Researcher: The binder covers a helical surface of prefoldin subunit beta from Candidatus Parvarchaeota, where hydrophobic side chains lie between acidic and basic ones.

The target: MNKEEEYETLRQQLQLNTAQKQNLQLQYNELKKTLEEVEKTPDSEELYELVGQILIKKDKKTILEGLKDKVDIIEFRLKSVDKALSSDTQKLQELQKELDKSE

The starting minibinder: SIKEVIERLKREVERLRREGKLEFSKEVKKFALRVLRKAKNKEEGFRIAIREAKSEELKRGAFLFIIANVQQ

Predicted complex (target, then binder):
Amino acid sequence: MNKEEEYETLRQQLQLNTAQKQNLQLQYNELKKTLEEVEKTPDSEELYELVGQILIKKDKKTILEGLKDKVDIIEFRLKSVDKALSSDTQKLQELQKELDKSE
Amino acid sequence: SIKEVIERLKREVERLRREGKLEFSKEVKKFALRVLRKAKNKEEGFRIAIREAKSEELKRGAFLFIIANVQQ
């Protein structure tokens, strides 16, 4: 694989990771909002989770634990994709310099 | 090597997922999530799991959890 092909491959990876970050950010924002709304709900309130096509009654504690678990996973995925974006951007800049020297 | 162990576990995760048998105990899940909160990336997560797991079951479970929930 020559340097020009390597550059284009990495550029495509950067685009995919950027799109994934945007998607993860949206999921994170939705989870955080949902967590806040559930936390505000009185303990006496009946809460239901949609599982497939079925609404299942669940207590507030169980729902909060699941939401917090999902937030933890999304936060890790956001950290990971941010690191990948930073690394890919740096590699792309280095490849551009190499390609510029060849000309 | 740890790389070989991770590759073998990736295949195990794929198999368990296809069979609908990919499940994590509360203890494994709690440990794995604690690891992910500390880690900056997948590799560090595996190192923390090795260092902090009090049993082989927890270590293996955390590896499977990280693999299943973080794409590589």

How do they meet?

Modeller: Binder helices 2 and 4 and a loop gather around target I73 and F76, while binder K29 and R37 form salt bridges with target D69 and D72. All structures and outcomes here are computed from predictions of the interface, not measured. Each variant is compared with the template, the best design so far.

Researcher: The first variant has S to M at position 1, a loop site with no steady target contact, and R to S at 37 in helix 2, where arginine pairs with target D72. Keep, cut, or indifferent?

Modeller: Cut; predicted binding worsens greatly, and no reliable pose emerges. Losing the salt bridge is the likelier cause, though the substitutions are not separated.

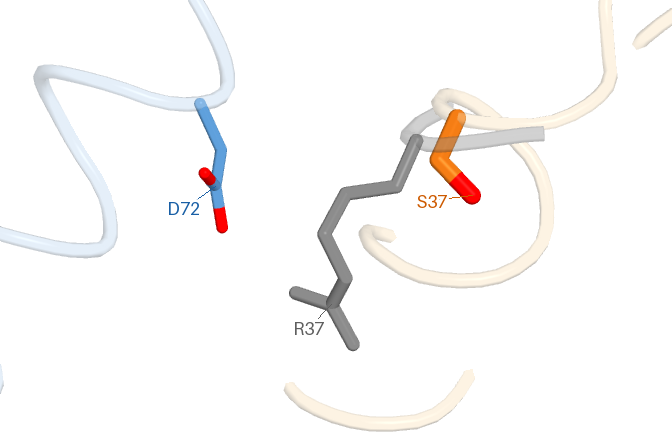
R to S at binder position 37 beside target D72, with the old side chain gray, the new one orange and target residues blue. These views use one predicted model apiece and draw its polar contacts as dashes; the text goes by what most predictions agree on, which may be fewer bonds.

Researcher: Binder V70, in helix 4, rests on target F76. What is the impact of V to F there?

Modeller: Predicted binding strength decreases sharply, and the binder's placement becomes uncertain. A rigid ring may be too bulky beside the target's own.

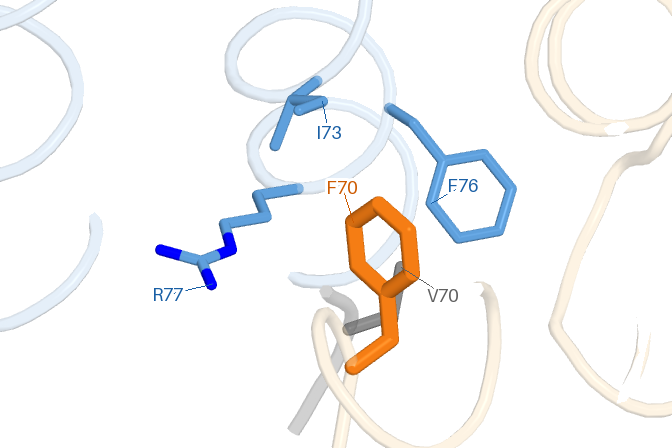
V to F at binder position 70, with target I73, F76 and R77.

Researcher: What's the outcome of F to L at position 65, where helix 4 meets target I73?

Modeller: A large predicted reduction, with no dependable pose. Leucine is still hydrophobic, but probably lacks the ring's reach and breadth.

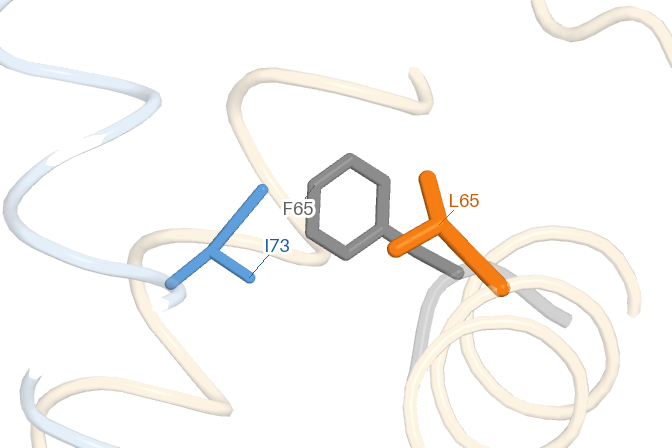
F to L at binder position 65, with target I73.

Researcher: Binder K40, in the loop, grazes target F76, K79, S80 and K83. How does K to L there look, together with V to L at position 70, against target F76?

Modeller: Unremarkable, with predicted binding about unchanged, so the template stays. Binder L40 no longer brushes target K83, binder L70 contacts target F76 and R77, and binder L36 gains a backbone hydrogen bond to target K79. Position 70 apparently tolerates a modestly larger aliphatic group.

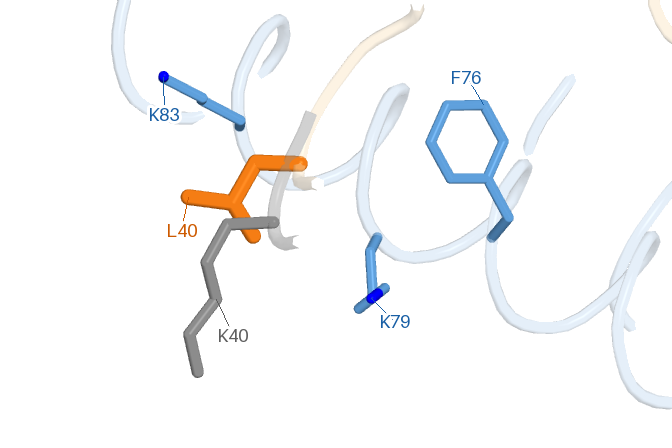
K to L at binder position 40, with target F76, K79 and K83.

Researcher: Binder L33, in helix 2, lies against target D69 and I73. Does the variant with L to Y there bind more tightly or more loosely?

Modeller: Far more loosely, by prediction, without a settled pose. Tyrosine's long, polar-tipped ring may not fit leucine's space.

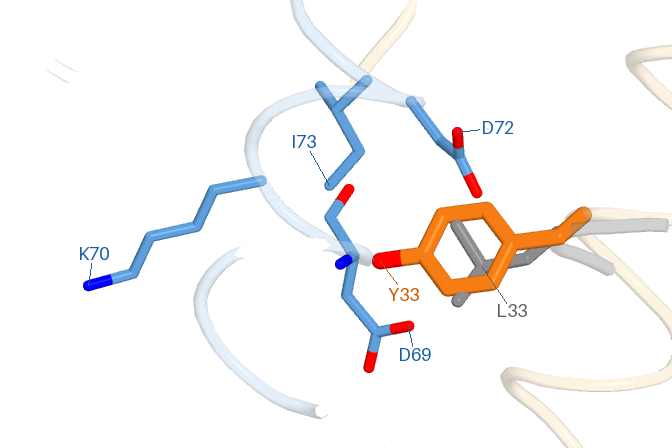
L to Y at binder position 33, with target D69, K70, D72 and I73.

Researcher: Give me a call on N to W at position 69, in helix 4, where asparagine touches target I73.

Modeller: Cut; modelled binding worsens, and the docking is uncertain. Tryptophan could suit a hydrophobic neighbour chemically, but is probably too large here.

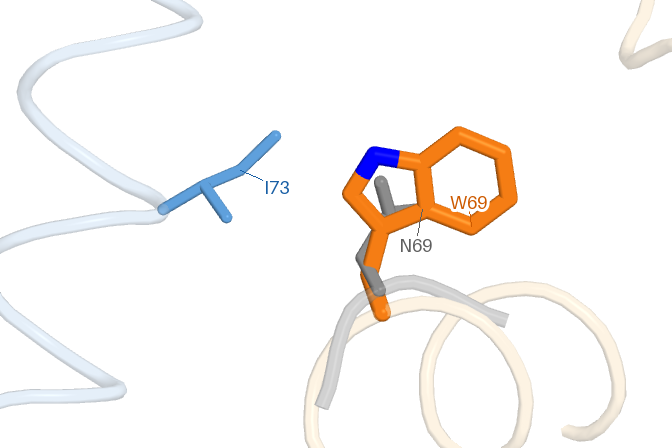
N to W at binder position 69, with target I73.

Researcher: Identify the impact of L to H at position 33 with A to R at 39. The leucine contacts target D69 and I73; the loop alanine sits on target F76 and makes a backbone hydrogen bond to target K79.

Modeller: Computed binding strength falls steeply, leaving no trustworthy pose. Both substitutions put polar groups on hydrophobic contacts, and arginine may repel target K79. Either could be responsible.

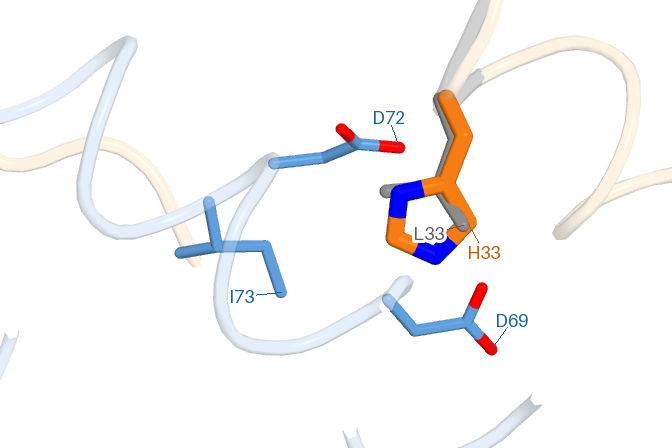
L to H at binder position 33, laid onto the template's pose, with target D69, D72 and I73.

Researcher: Binder F46, in helix 3, has no consistent target contact. What's the outcome of F to V there?

Modeller: A reduction in predicted binding, with the placement unresolved. Interface contacts don't explain it; the ring may support the binder's own fold.

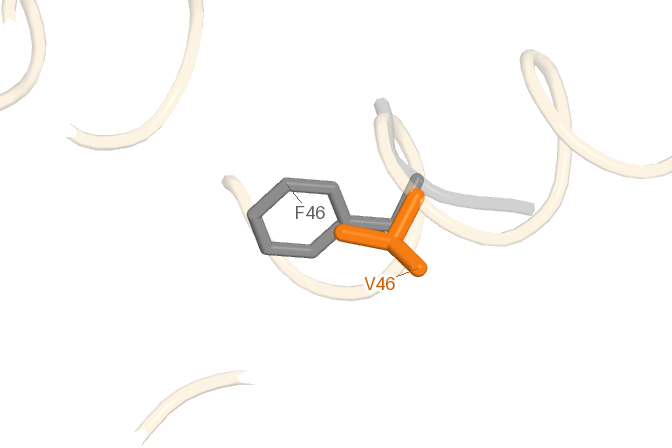
F to V at binder position 46, with no target residue close enough to draw.

Researcher: In helix 2, binder L36 leans on target F76 and binder R37 pairs with target D72. How does L to A at position 36 with R to K at 37 look?

Modeller: Poor; predicted binding deteriorates, and no clear pose remains. Alanine probably covers less of the ring, while lysine keeps the charge but changes its geometry. Their shares are unknown.

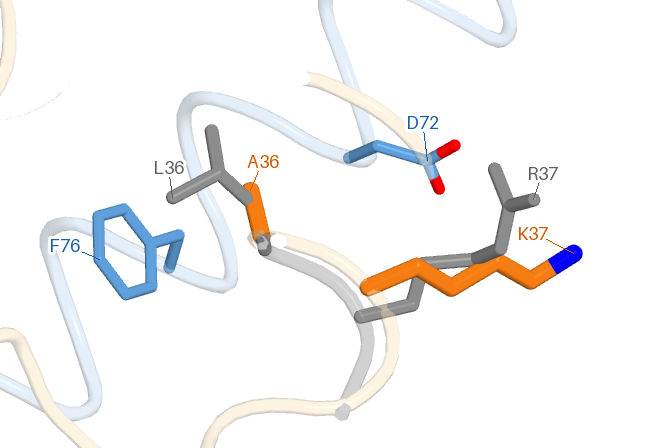
L to A at binder position 36 and R to K at 37, with target D72 and F76.

Researcher: Is binding tighter or looser with A to G at position 39, the loop's contact with target F76 and K79?

Modeller: Much looser in the prediction, with no convincing pose. Glycine removes the methyl group that meets the ring, and its flexibility may unsettle the backbone hydrogen bond.

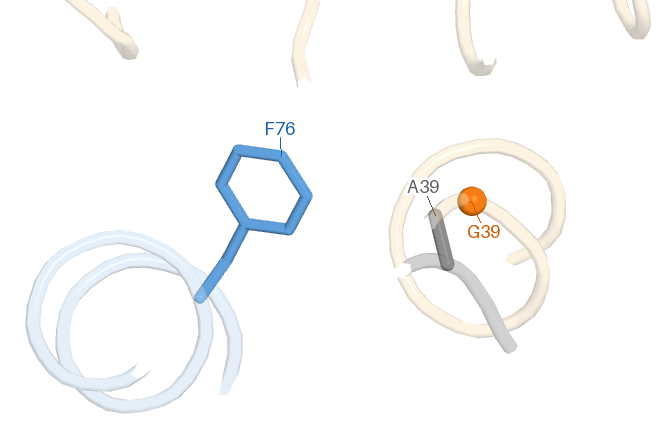
A to G at binder position 39, with target F76.

Researcher: Binder N41, in the loop, only brushes target F76 and K83. Keep or cut N to D there?

Modeller: Keep; predicted binding improves, and this becomes the template. Binder D41 forms a salt bridge with target K83. Aspartate is about asparagine's size, so it likely adds attraction without crowding.

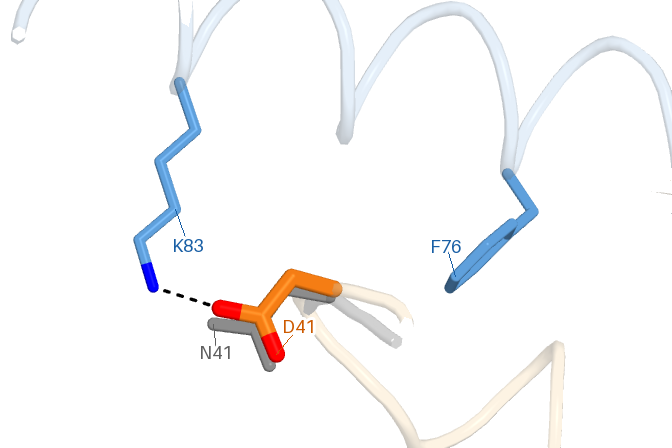
N to D at binder position 41, with target F76 and K83.

Researcher: What is the impact of R to I at position 37, the partner of target D72?

Modeller: Expected binding strength decreases greatly, and the binder cannot be placed reliably. This substitution comes alone, strengthening the case for arginine. Isoleucine has neither the charge nor the length for that salt bridge.

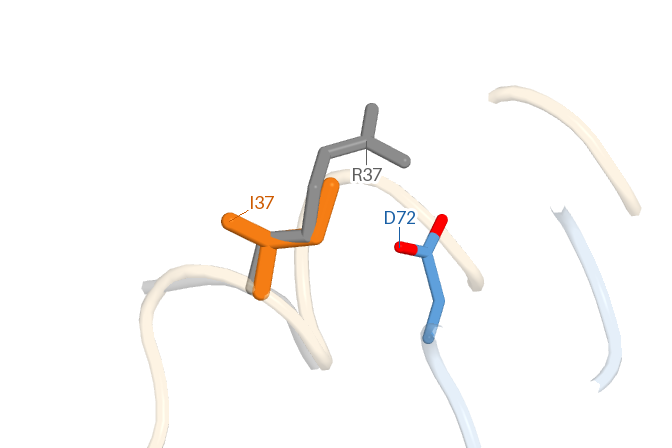
R to I at binder position 37, laid onto the template's pose, with target D72.

Researcher: What's the outcome of K to L at position 42, in helix 3, where lysine just skims target F76?

Modeller: A predicted improvement, carried into the template. Binder L42 still only skims the ring. The salt bridge from binder K29 to target D69, seen in the starting design, reappears, but the local contacts don't explain the gain.

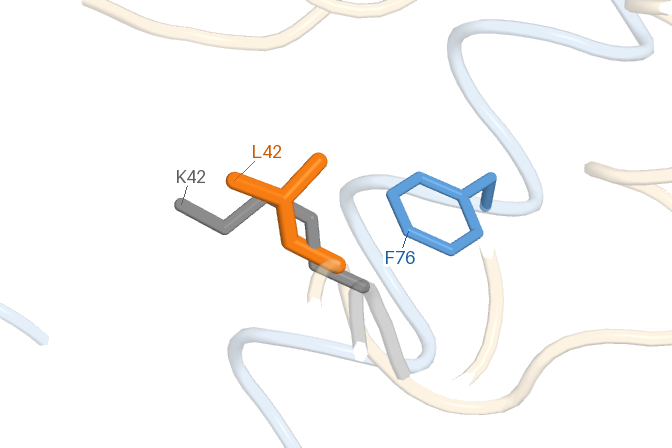
K to L at binder position 42, with target F76.

Researcher: How does A to V at position 39, against target F76 and K79, look?

Modeller: Modelled binding is about level, so alanine stays. Valine preserves the packing and the backbone hydrogen bond, and binder L42 settles onto target F76. There seems to be room for a small branched side chain.

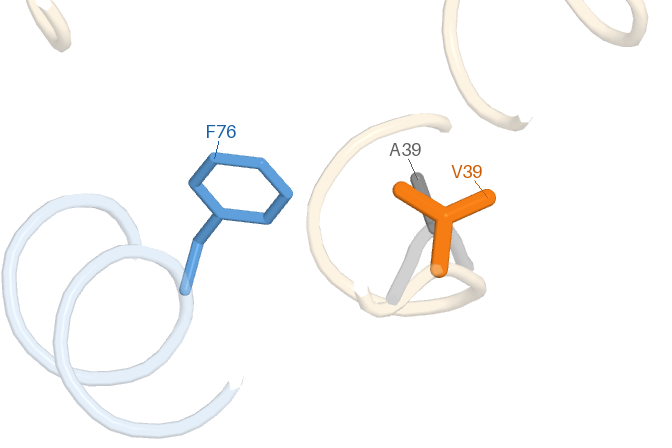
A to V at binder position 39, with target F76.

Researcher: Does L to Y at position 36, where leucine meets target F76, tighten or loosen binding?

Modeller: It is predicted to loosen it greatly, with no credible pose. An aromatic ring probably fits this space less well than leucine's compact branches.

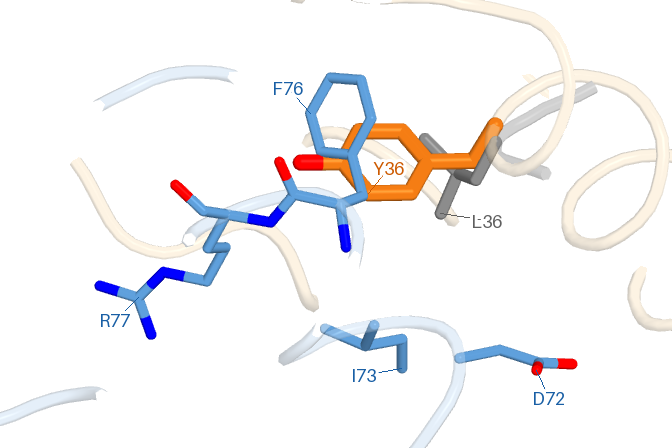
L to Y at binder position 36, laid onto the template's pose, with target D72, I73, F76 and R77.

Researcher: The binder's terminal Q72 lightly touches target R77. Your call on Q to E there?

Modeller: Indifferent; predicted binding is flat, and glutamine stays. Glutamate's contact is just as faint, with no salt bridge. A chain end may be too mobile to exploit the opposite charge.

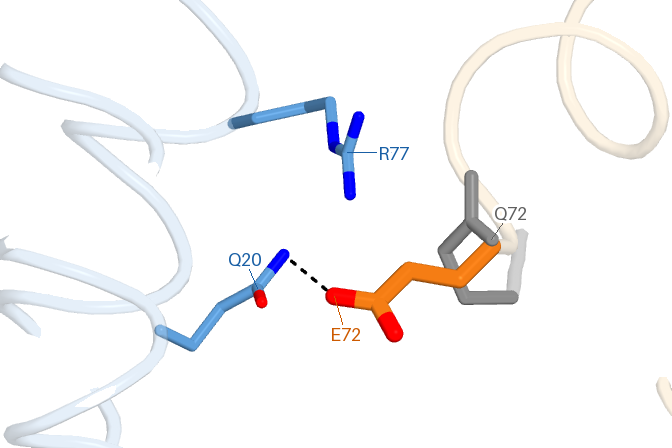
Q to E at binder position 72, with target Q20 and R77.

Researcher: Identify the impact of K to T at position 40 with G to A at 45. The lysine grazes target F76, K79, S80 and K83; the glycine, in helix 3, has no steady contact.

Modeller: Predicted binding strength increases, and both join the template. Binder T40 keeps those light contacts, and binder A45 just reaches target F76. Alanine may steady the helix, and removing lysine may ease repulsion from the target's lysines, but neither can be credited alone.

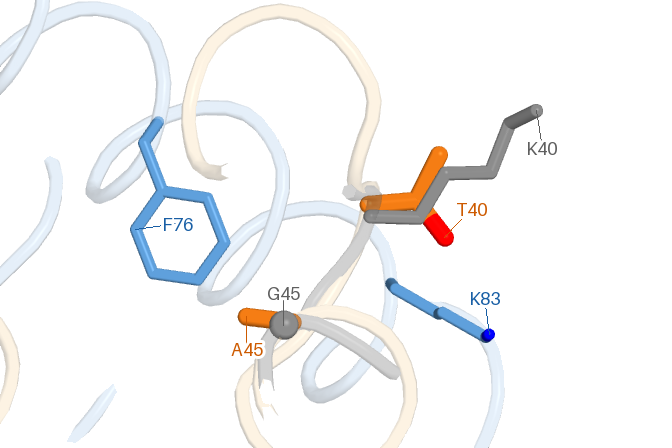
K to T at binder position 40 and G to A at 45, with target F76 and K83.

Researcher: What's the outcome of L to I at position 33 with N to M at 69? Both old residues contact target I73, and the leucine also meets target D69.

Modeller: A predicted reduction. Those contacts persist and binder I33 adds target D72, so lost contacts don't account for it. Isoleucine's branching near the backbone may suit the helix less, or methionine may fit awkwardly.

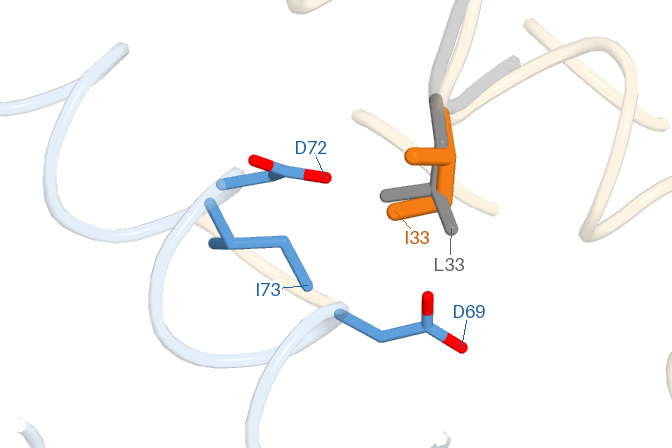
L to I at binder position 33, with target D69, D72 and I73.

Researcher: How does L to F at position 36 with Q to V at 72 look? The leucine rests on target F76, and the glutamine now lies against target R77.

Modeller: Very poor; computed binding deteriorates sharply. Binder F36 contacts target I73 and F76, while binder V72 loses steady contact. As with tyrosine, a ring at 36 may distort the fit, though the terminal loss could contribute.

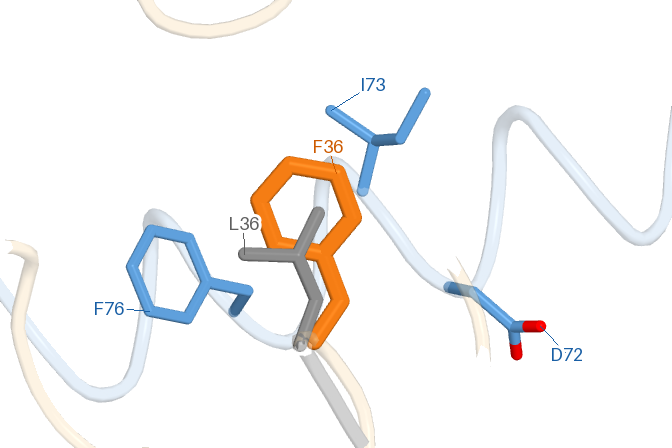
L to F at binder position 36, with target D72, I73 and F76.

Researcher: Which design ranks best overall?

Modeller: The one carrying K to T at position 40, N to D at 41, K to L at 42 and G to A at 45. It has a confidently modelled interface and is predicted to bind far better than the start.

Its sequence: SIKEVIERLKREVERLRREGKLEFSKEVKKFALRVLRKATDLEEAFRIAIREAKSEELKRGAFLFIIANVQQ

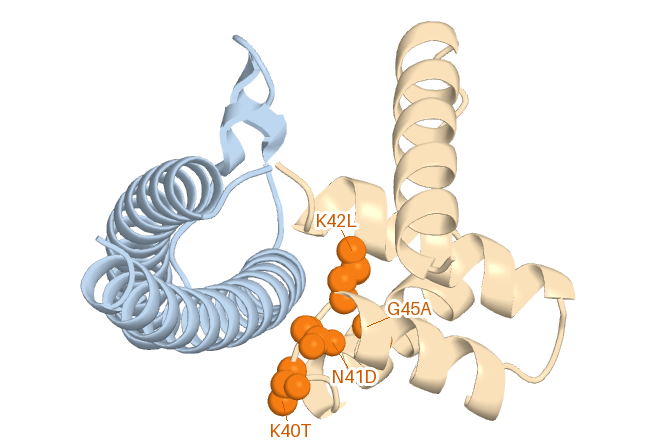
The final complex, target pale blue and binder pale orange, with side chains that differ from the start as orange spheres.

Researcher: What does this target want from a binder?

Modeller: The predictions favor a closely fitted, mostly hydrophobic centre: binder L33, F65 and N69 on target I73, and binder L36, A39 and V70 on target F76. Valine is tolerated at 39, and apparently leucine at 70. Around that centre they favor complementary charges, with binder K29, R37 and D41 facing target D69, D72 and K83 respectively. Nearby, they prefer binder L42, T40 together with A45, and an intact F46. They argue against aromatic rings at binder positions 33, 36, 69 and 70, shrinking the side chain at 39 or 65, and giving up the arginine at 37.